The starting design is a nanobody of 119 residues set against a mostly helical face of its target, ferredoxin. Every structure and every change in binding described here comes from computation, not measurement.

Target sequence: MTSTTTQQQLFQYLEDRFSCAQACTACARACALRASLAASDGTAEEELVRRKGILCAEVCDATCRVLSEQGPADEAGVRVRLEWCRTVCLECAHAFDGQPGAEDGAKACRECAQSCTDLLASLA

Starting nanobody, numbered straight along the chain rather than by an antibody scheme: QVKLQESGGGLVQPGESLTLSCAVSVRDFSTFSLGWYRQAPGKQREMVASILTDGSTNYLDSVKGRFTVSRDNTKNTVKLQMNSLKPEDTAIYYCNAIIIDLYQPGLYWGQGTQVTVSS

Predicted starting complex, target first:
Amino acid sequence: MTSTTTQQQLFQYLEDRFSCAQACTACARACALRASLAASDGTAEEELVRRKGILCAEVCDATCRVLSEQGPADEAGVRVRLEWCRTVCLECAHAFDGQPGAEDGAKACRECAQSCTDLLASLA
Amino acid sequence: QVKLQESGGGLVQPGESLTLSCAVSVRDFSTFSLGWYRQAPGKQREMVASILTDGSTNYLDSVKGRFTVSRDNTKNTVKLQMNSLKPEDTAIYYCNAIIIDLYQPGLYWGQGTQVTVSS
Repeated sequence: MTSTTTQQQLFQYLEDRFSCAQACTACARACALRASLAASDGTAEEELVRRKGILCAEVCDATCRVLSEQGPADEAGVRVRLEWCRTVCLECAHAFDGQPGAEDGAKACRECAQSCTDLLASLA
Repeated sequence: QVKLQESGGGLVQPGESLTLSCAVSVRDFSTFSLGWYRQAPGKQREMVASILTDGSTNYLDSVKGRFTVSRDNTKNTVKLQMNSLKPEDTAIYYCNAIIIDLYQPGLYWGQGTQVTVSS
């Protein structure tokens, strides 16, 4: 069995990993909801909101599944996914800024991006 | 395929400035989110600045107000203006590009350029 210090480090890593997965889930839901409400005959801004929201929801869903798996650690693959997910979330947050009804989505995107940043800092 | 080439690193005194430049060999440069990362000896690589496809920027708190990232979509370049440099900014700086319009990761790195701020 691992020592108490090693177990605490593992626990903190797992907490960070699953907190990030939870943030990804919340972000995916918020993005999908806002994208579904975008007017199909709306402005270029509404079309951007729809496209970015759909992409962000899909990326966050995929990231959550990777982070929730209990298989062997693949740090390199997880790192690439977190970098990508963080960037997509920031892109989506900026597309949502100032758009009606997108405030919750923008906040969720930024929280998810921060969670990705925190988890990246705890790897290796 | 996708190639990133950094330039502009060097040795400077505290308080001086440097401009890093990165040339990105791609056809659809405007679809990439771009950034600058750094890695100091014994530390993890960290994002310093990013510039998104719409031109929006994000910065590491410790460099806000001192560093400015910009992109030129006609020259396929991204630049990092580093002012008021401190010894803690000593690191290898890497250019990074991420494809935003794909449903799977497209992430590319340059080879890095050394920035050394003497103490």

In the binder's CDR2, L52 lies against the target's L90, E91 and H94, while T53 hydrogen-bonds to target E91 and S56 to target H94. In CDR3, I98, I100, P105 and L107 cover the target's V80, E83, W84, T87 and E91, and Y103 reaches target L55 and E58. From the framework, Y37 hydrogen-bonds to the target's E83 and R86, Q44 bonds to target R79, and M47 rests on target R86.

Each round makes replacements in the binder and compares the result with the current lead, initially the starting design.

Is D101A+L102D a gain or a loss for binding, given that in CDR3 D101 has no lasting target contact and L102 only grazes the target's L55 and W84?

Seemingly neither: the prediction is a wash, and the lead stays. A101 makes no steady contact either, and D102 grazes the same residues. Neither side chain is buried against the target, which may be why moving the negative charge along the loop matters little.

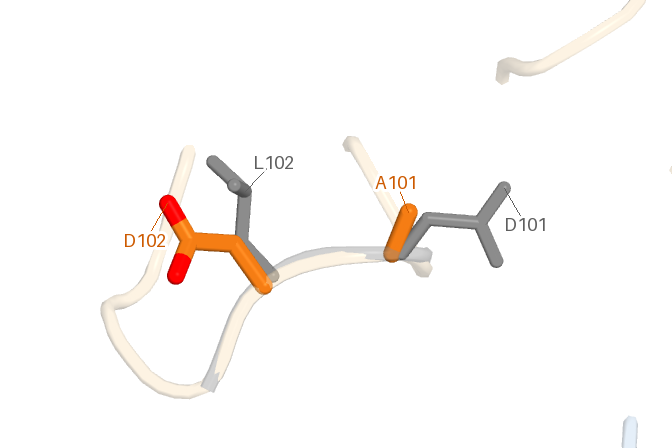
L102D and D101A, with no target residue near enough to draw; close-ups show old side chains in gray, new ones in orange and target residues in blue. Each close-up shows one of several predicted models, with close polar atoms joined by dashes; the description keeps to bonds found in a majority of the models.

If F29L+L52F were made, where F29 in CDR1 has no steady target contact and L52 lies against the target's L90, E91 and H94, would binding suffer?

Yes, predicted binding suffers greatly, and the lead stays. The variant cannot be placed reliably on the target, so there are no new contacts to read. F29 might support the binder's own loop structure, but this pair cannot show which replacement is responsible.

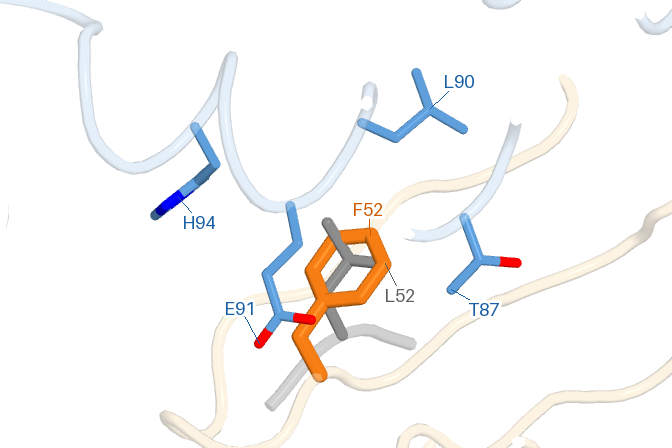
L52F beside the target's T87, L90, E91 and H94.

Does D54L+I100L strengthen binding, when D54 in CDR2 only brushes the target's H94 and I100 rests on target T87 and E91?

No, modelled binding gets weaker, and the pair is dropped. L54 meets the target's L48 and L100 adds target V88, but Y103 leaves target L55 and E58, and P105 leaves target V80. The new hydrophobic contacts seem to come at the cost of how the rest of CDR3 sits.

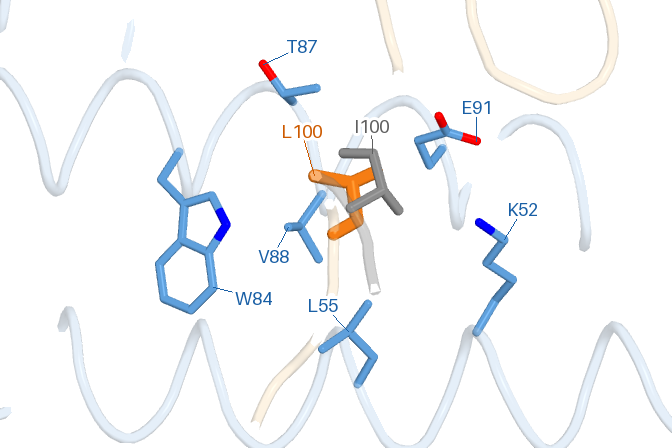
I100L among the target's K52, L55, W84, T87, V88 and E91.

Is L52F+S56R an upgrade over the current lead, in which L52 covers the target's L90, E91 and H94, and S56 touches and hydrogen-bonds to that histidine?

Yes, it is a predicted upgrade and becomes the lead. F52 keeps leucine's contacts and adds the target's T87. R56 lies along target H94, hydrogen-bonds to its backbone and forms a salt bridge with target D97, though it also nears the like charge of target R110. M47 loses target R86, and I100 loses target T87.

A broader ring and a longer, charged side chain plausibly cover this part of the target better, though their shares cannot be separated. Since phenylalanine is tolerated here, F29L becomes the likelier culprit in the second round.

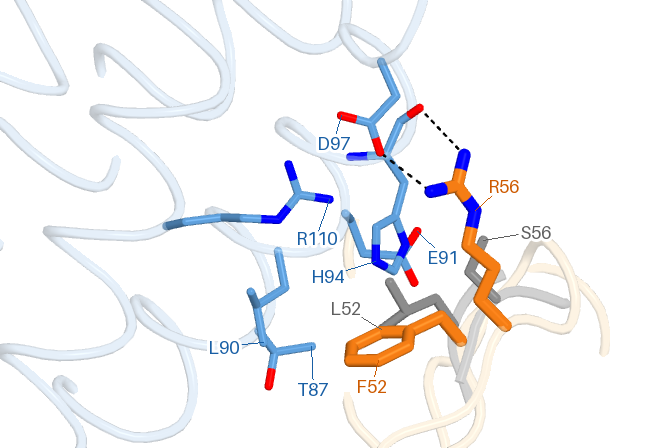
L52F and S56R with the target's T87, L90, E91, H94, D97 and R110.

Should I be worried or hopeful about R56T+I99L, with R56 holding the target's H94 and D97, and I99 in CDR3 leaning on target W84?

Worried: binding is predicted to worsen sharply, and the lead stays. No dependable binding mode emerges. Threonine is too short and uncharged to reproduce arginine's salt bridge, and leucine's different branching could also disturb CDR3.

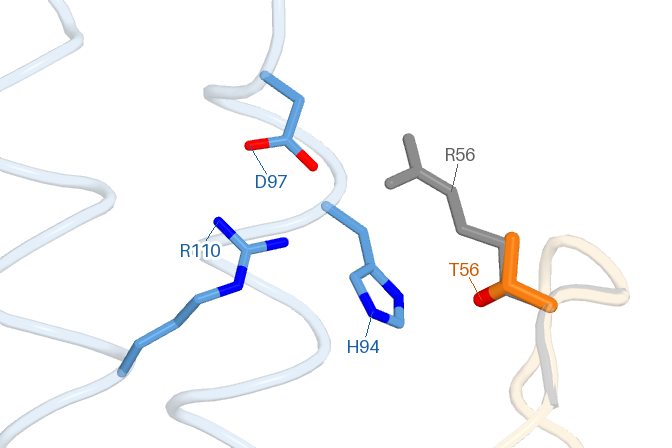
R56T overlaid on the earlier design's pose, near the target's H94, D97 and R110.

Would you call T53L+L107Y a gain or a loss, given that T53 bonds to the target's E91 through both side chain and backbone, and L107 touches target V80 and E83?

Seemingly a loss in the prediction, so it is set aside. L53 keeps the backbone bond but has no hydroxyl to offer target E91. Y107 stays on target V80 and hydrogen-bonds to target E83, while Y37 loses its own bond to that glutamate. Q44 regains its bond to target R79. The tyrosine may merely displace an existing partner, leaving the lost threonine bond a likely cost.

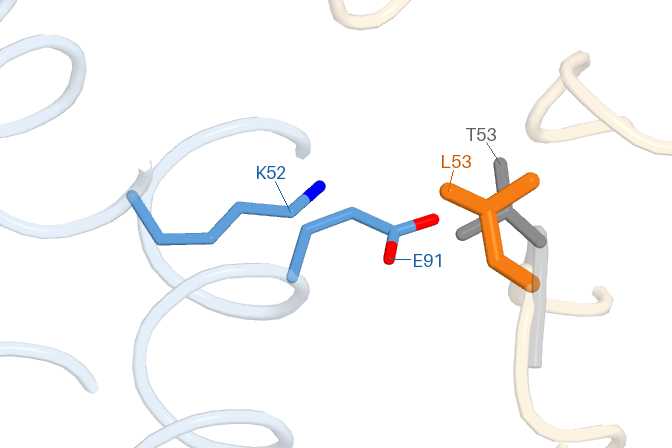
T53L next to the target's K52 and E91.

If D101A+Q104G were made, where D101 just skims the target's L55 and Q104 just skims target W84, would binding suffer?

No, binding is expected to improve, and this becomes the lead. A101 and G104 themselves hardly touch the target. However, I100 gains the target's V88 and L102 gains target E58, while Y37 lies less closely against target E83.

The benefit looks indirect: glycine allows backbone shapes that other residues resist, and alanine removes a charge near the target's acidic E58. D101A was part of the first round's wash, but with a different partner, so neither replacement can take sole credit.

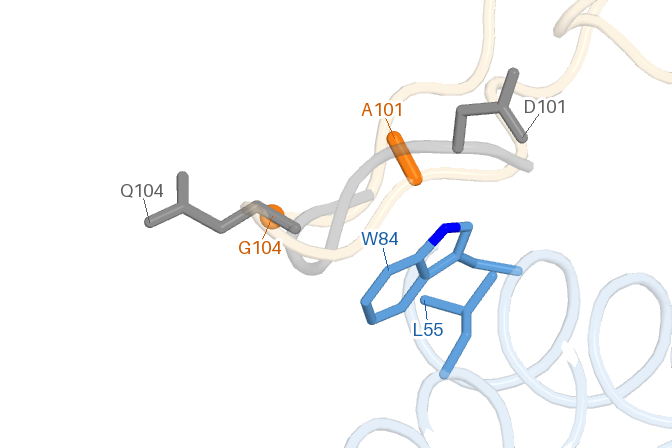
D101A and Q104G near the target's L55 and W84.

Does F52L+G104F strengthen binding, when F52 sits on the target's L90, E91 and H94, and G104 is only in glancing contact with target W84?

No, computed binding gets much weaker, and the lead stays. L52 touches the same residues, and F104 still only grazes the tryptophan. Y37 settles back against target E83, but the backbone of I99 loses a hydrogen bond to target W84. Bulk at 104 may distort CDR3, and leucine may cover its patch less fully than the ring.

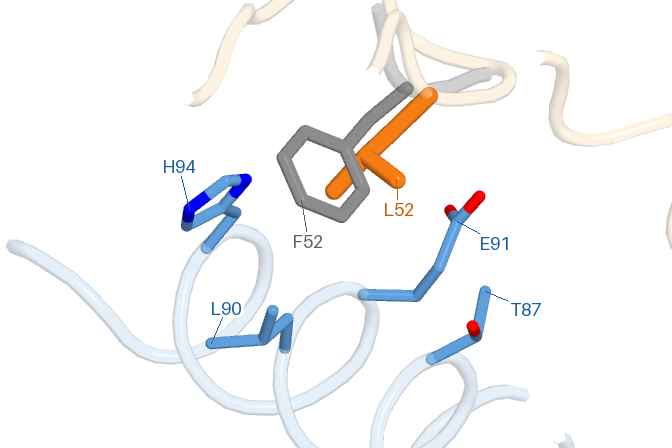
F52L against the target's T87, L90, E91 and H94.

Is I100V+P105A an upgrade over the current lead, in which I100 spans the target's T87, V88 and E91, and P105 rests on target V80 and W84?

No, it is a predicted downgrade and is not kept. V100 touches the target's L55 in place of isoleucine's partners, and A105 keeps target W84 but loses V80. Both replacements trim hydrophobic surface, and removing proline probably loosens the loop as well.

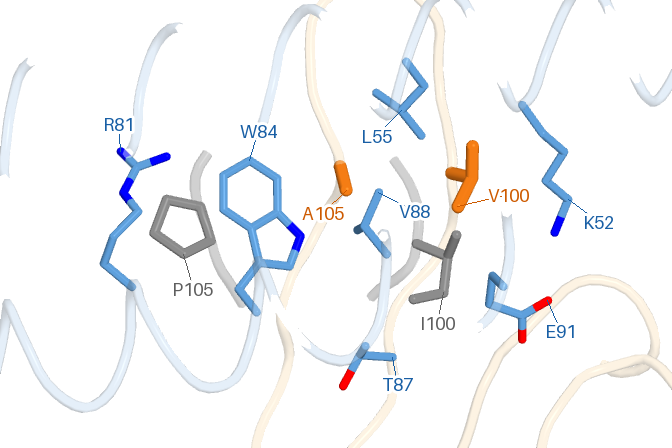
I100V and P105A among the target's K52, L55, R81, W84, T87, V88 and E91.

Should I be worried or hopeful about D54N+I99T, with D54 at the fringe of the target's E91 and H94, and the backbone of I99 bonded to target W84?

Worried: the forecast for binding is far poorer, and the lead stays. The model finds no convincing placement. Threonine could in principle make the same backbone bond, so the old contacts do not explain this. Both variants that replace I99 fare badly, hinting that it helps shape CDR3, but each carries another change.

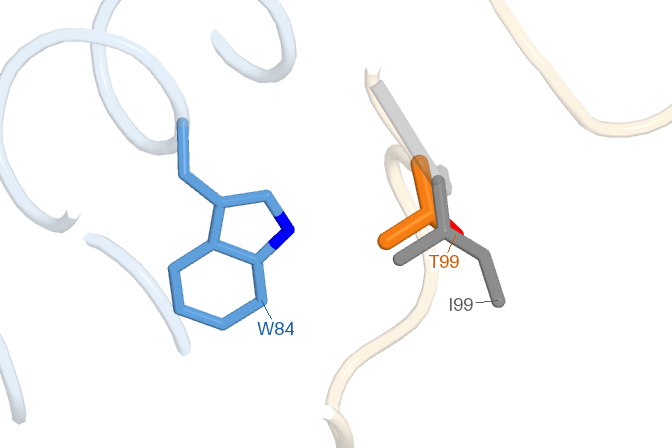
I99T overlaid on the earlier design's pose, beside the target's W84.

In your view, is S33G+G104S a gain or a loss, given that S33 in CDR1 lightly touches the target's T87 and E91, and G104 lightly touches target W84?

Seemingly a heavy loss in the prediction, so the lead stays. The variant's position on the target is uncertain, and such faint contacts offer little explanation. Glycine at 33 may make the binder too flexible there, or even serine may hinder the turn at 104.

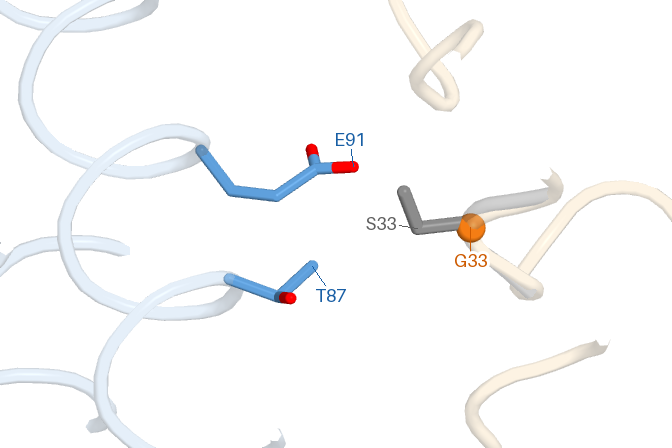
S33G overlaid on the earlier design's pose, near the target's T87 and E91.

If T53R+G104V were made, where T53 hydrogen-bonds to the target's K52 and E91, and G104 skirts target W84, would binding suffer?

Yes, predicted binding suffers badly, with no trustworthy complex, and the pair is dropped. Arginine might seem a good match for the glutamate, but it is much longer than threonine and brings positive charge near the target's R51 and K52. Valine, meanwhile, would restrict the backbone that glycine leaves free.

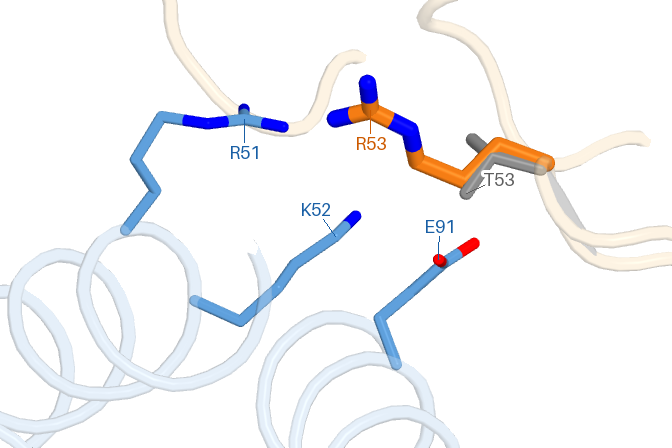
T53R overlaid on the earlier design's pose, with the target's R51, K52 and E91.

Does F52R+R56T strengthen binding, when F52 covers the target's L90, E91 and H94, and R56 engages target H94 and D97?

No, binding is computed to be far weaker, and the lead stays. The variant has no well-defined seat on the target. It probably undermines CDR2 twice, putting a charge over the target's hydrophobic L90 and removing the side chain that reaches target D97.

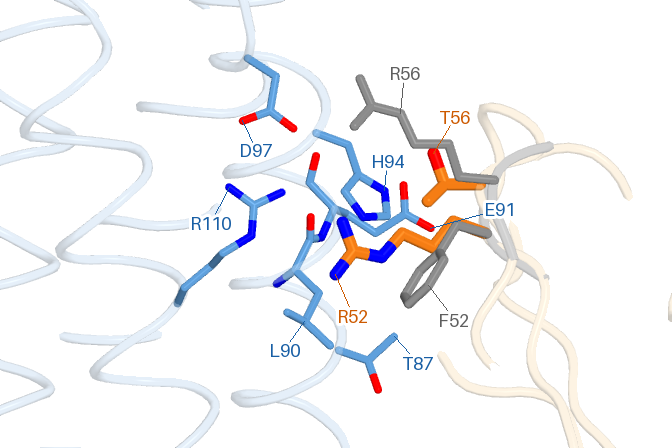
R56T and F52R overlaid on the earlier design's pose, with the target's T87, L90, E91, H94, D97 and R110.

Is F52L+I100L an upgrade over the current lead, in which F52 lies on the target's L90, E91 and H94, and I100 on target T87, V88 and E91?

No, it is a steep predicted downgrade and is not kept. L52 retains the ring's partners, but L100 loses target T87, and R56 loses its bond to the backbone of target H94. Y37 gains contact with target E83. Side-chain shape seems to matter beyond hydrophobicity, which fits the earlier setbacks involving each of these replacements.

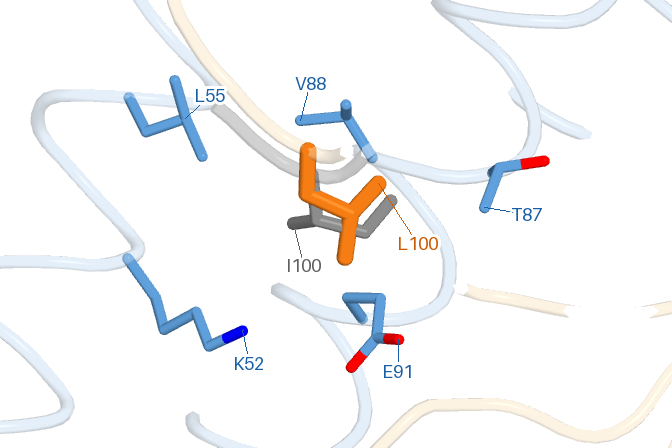
I100L among the target's K52, L55, T87, V88 and E91.

Should I be worried or hopeful about R56M+G104L, with R56 bonded to the backbone of target H94 and paired with target D97, and G104 at the edge of target W84?

Worried: binding is expected to fall a long way, and the lead stays. M56 still lies against target H94 but makes neither the hydrogen bond nor the salt bridge, and L104 finds no steady contact. New contacts from Y37 to target E83 and from Q44 to target A121 do not make up for it. Length without charge appears insufficient at 56, although losing glycine could also account for the drop.

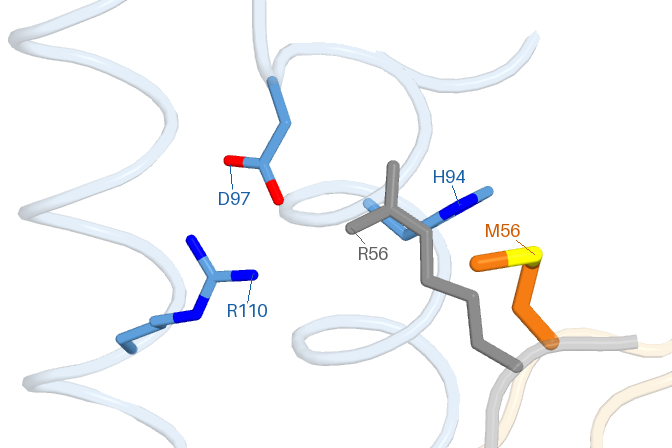
R56M beside the target's H94, D97 and R110.

Would you call T31I+N58E a gain or a loss, given that neither T31 in CDR1 nor N58 in CDR2 has a steady contact with the target?

Seemingly a gain in the prediction, and it becomes the lead. The binder's new E58 forms a salt bridge with the target's R86, while I31 still makes no lasting contact. The added charge pair is the likelier reason, though an indirect effect of I31 cannot be excluded.

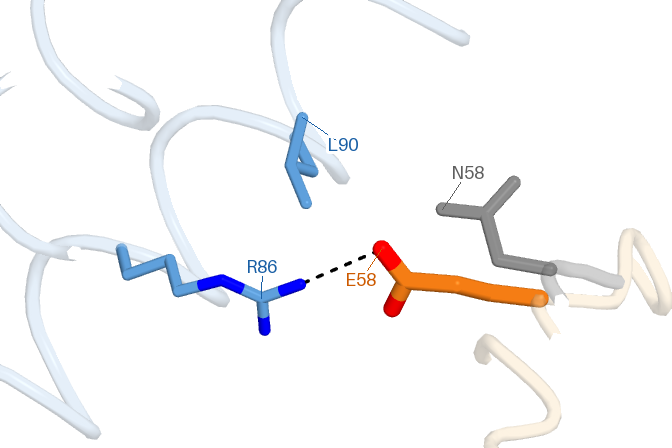
N58E with the target's R86 and L90.

That lead is the best design of the run, carrying T31I+L52F+S56R+N58E+D101A+Q104G. It is predicted to bind far better than the start, and its interface is modelled with confidence.

Final sequence: QVKLQESGGGLVQPGESLTLSCAVSVRDFSIFSLGWYRQAPGKQREMVASIFTDGRTEYLDSVKGRFTVSRDNTKNTVKLQMNSLKPEDTAIYYCNAIIIALYGPGLYWGQGTQVTVSS

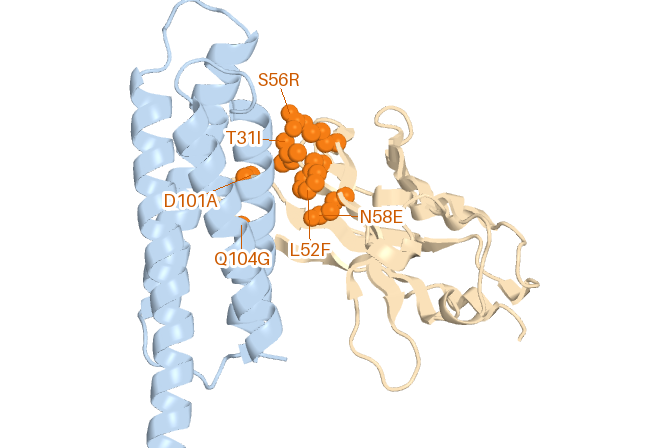
The whole final complex, with the target in pale blue, the binder in pale orange and the side chains that differ from the start as orange spheres.

What does this target want from a binder?

The predictions favor a hydrophobic center with matched polar groups around it, although replacements always came in pairs, so each preference is an inference. In the binder's CDR2, they favor an aromatic ring at 52 over the target's T87, L90, E91 and H94, and a small hydroxyl side chain at 53 for target K52 and E91. Charges complete this side: arginine at 56 for target H94 and D97, and glutamate at 58 for target R86.

In the binder's CDR3, they favor keeping I98, I100, P105 and L107 along the target's V80, E83, W84, T87, V88 and E91, with L102 toward target L55 and E58. The backbone of I99 bonds to target W84, and framework Y37 bonds to target E83. Small residues at 101 and 104, especially glycine at 104, appear to let the loop settle.

The predictions weigh against leucine or arginine at binder positions 52 and 53, an uncharged residue at 56, and restoring a side chain at 104. They also discourage seemingly mild swaps at I99 and I100, and suggest caution with residues such as F29 that may shape the binder without touching the target.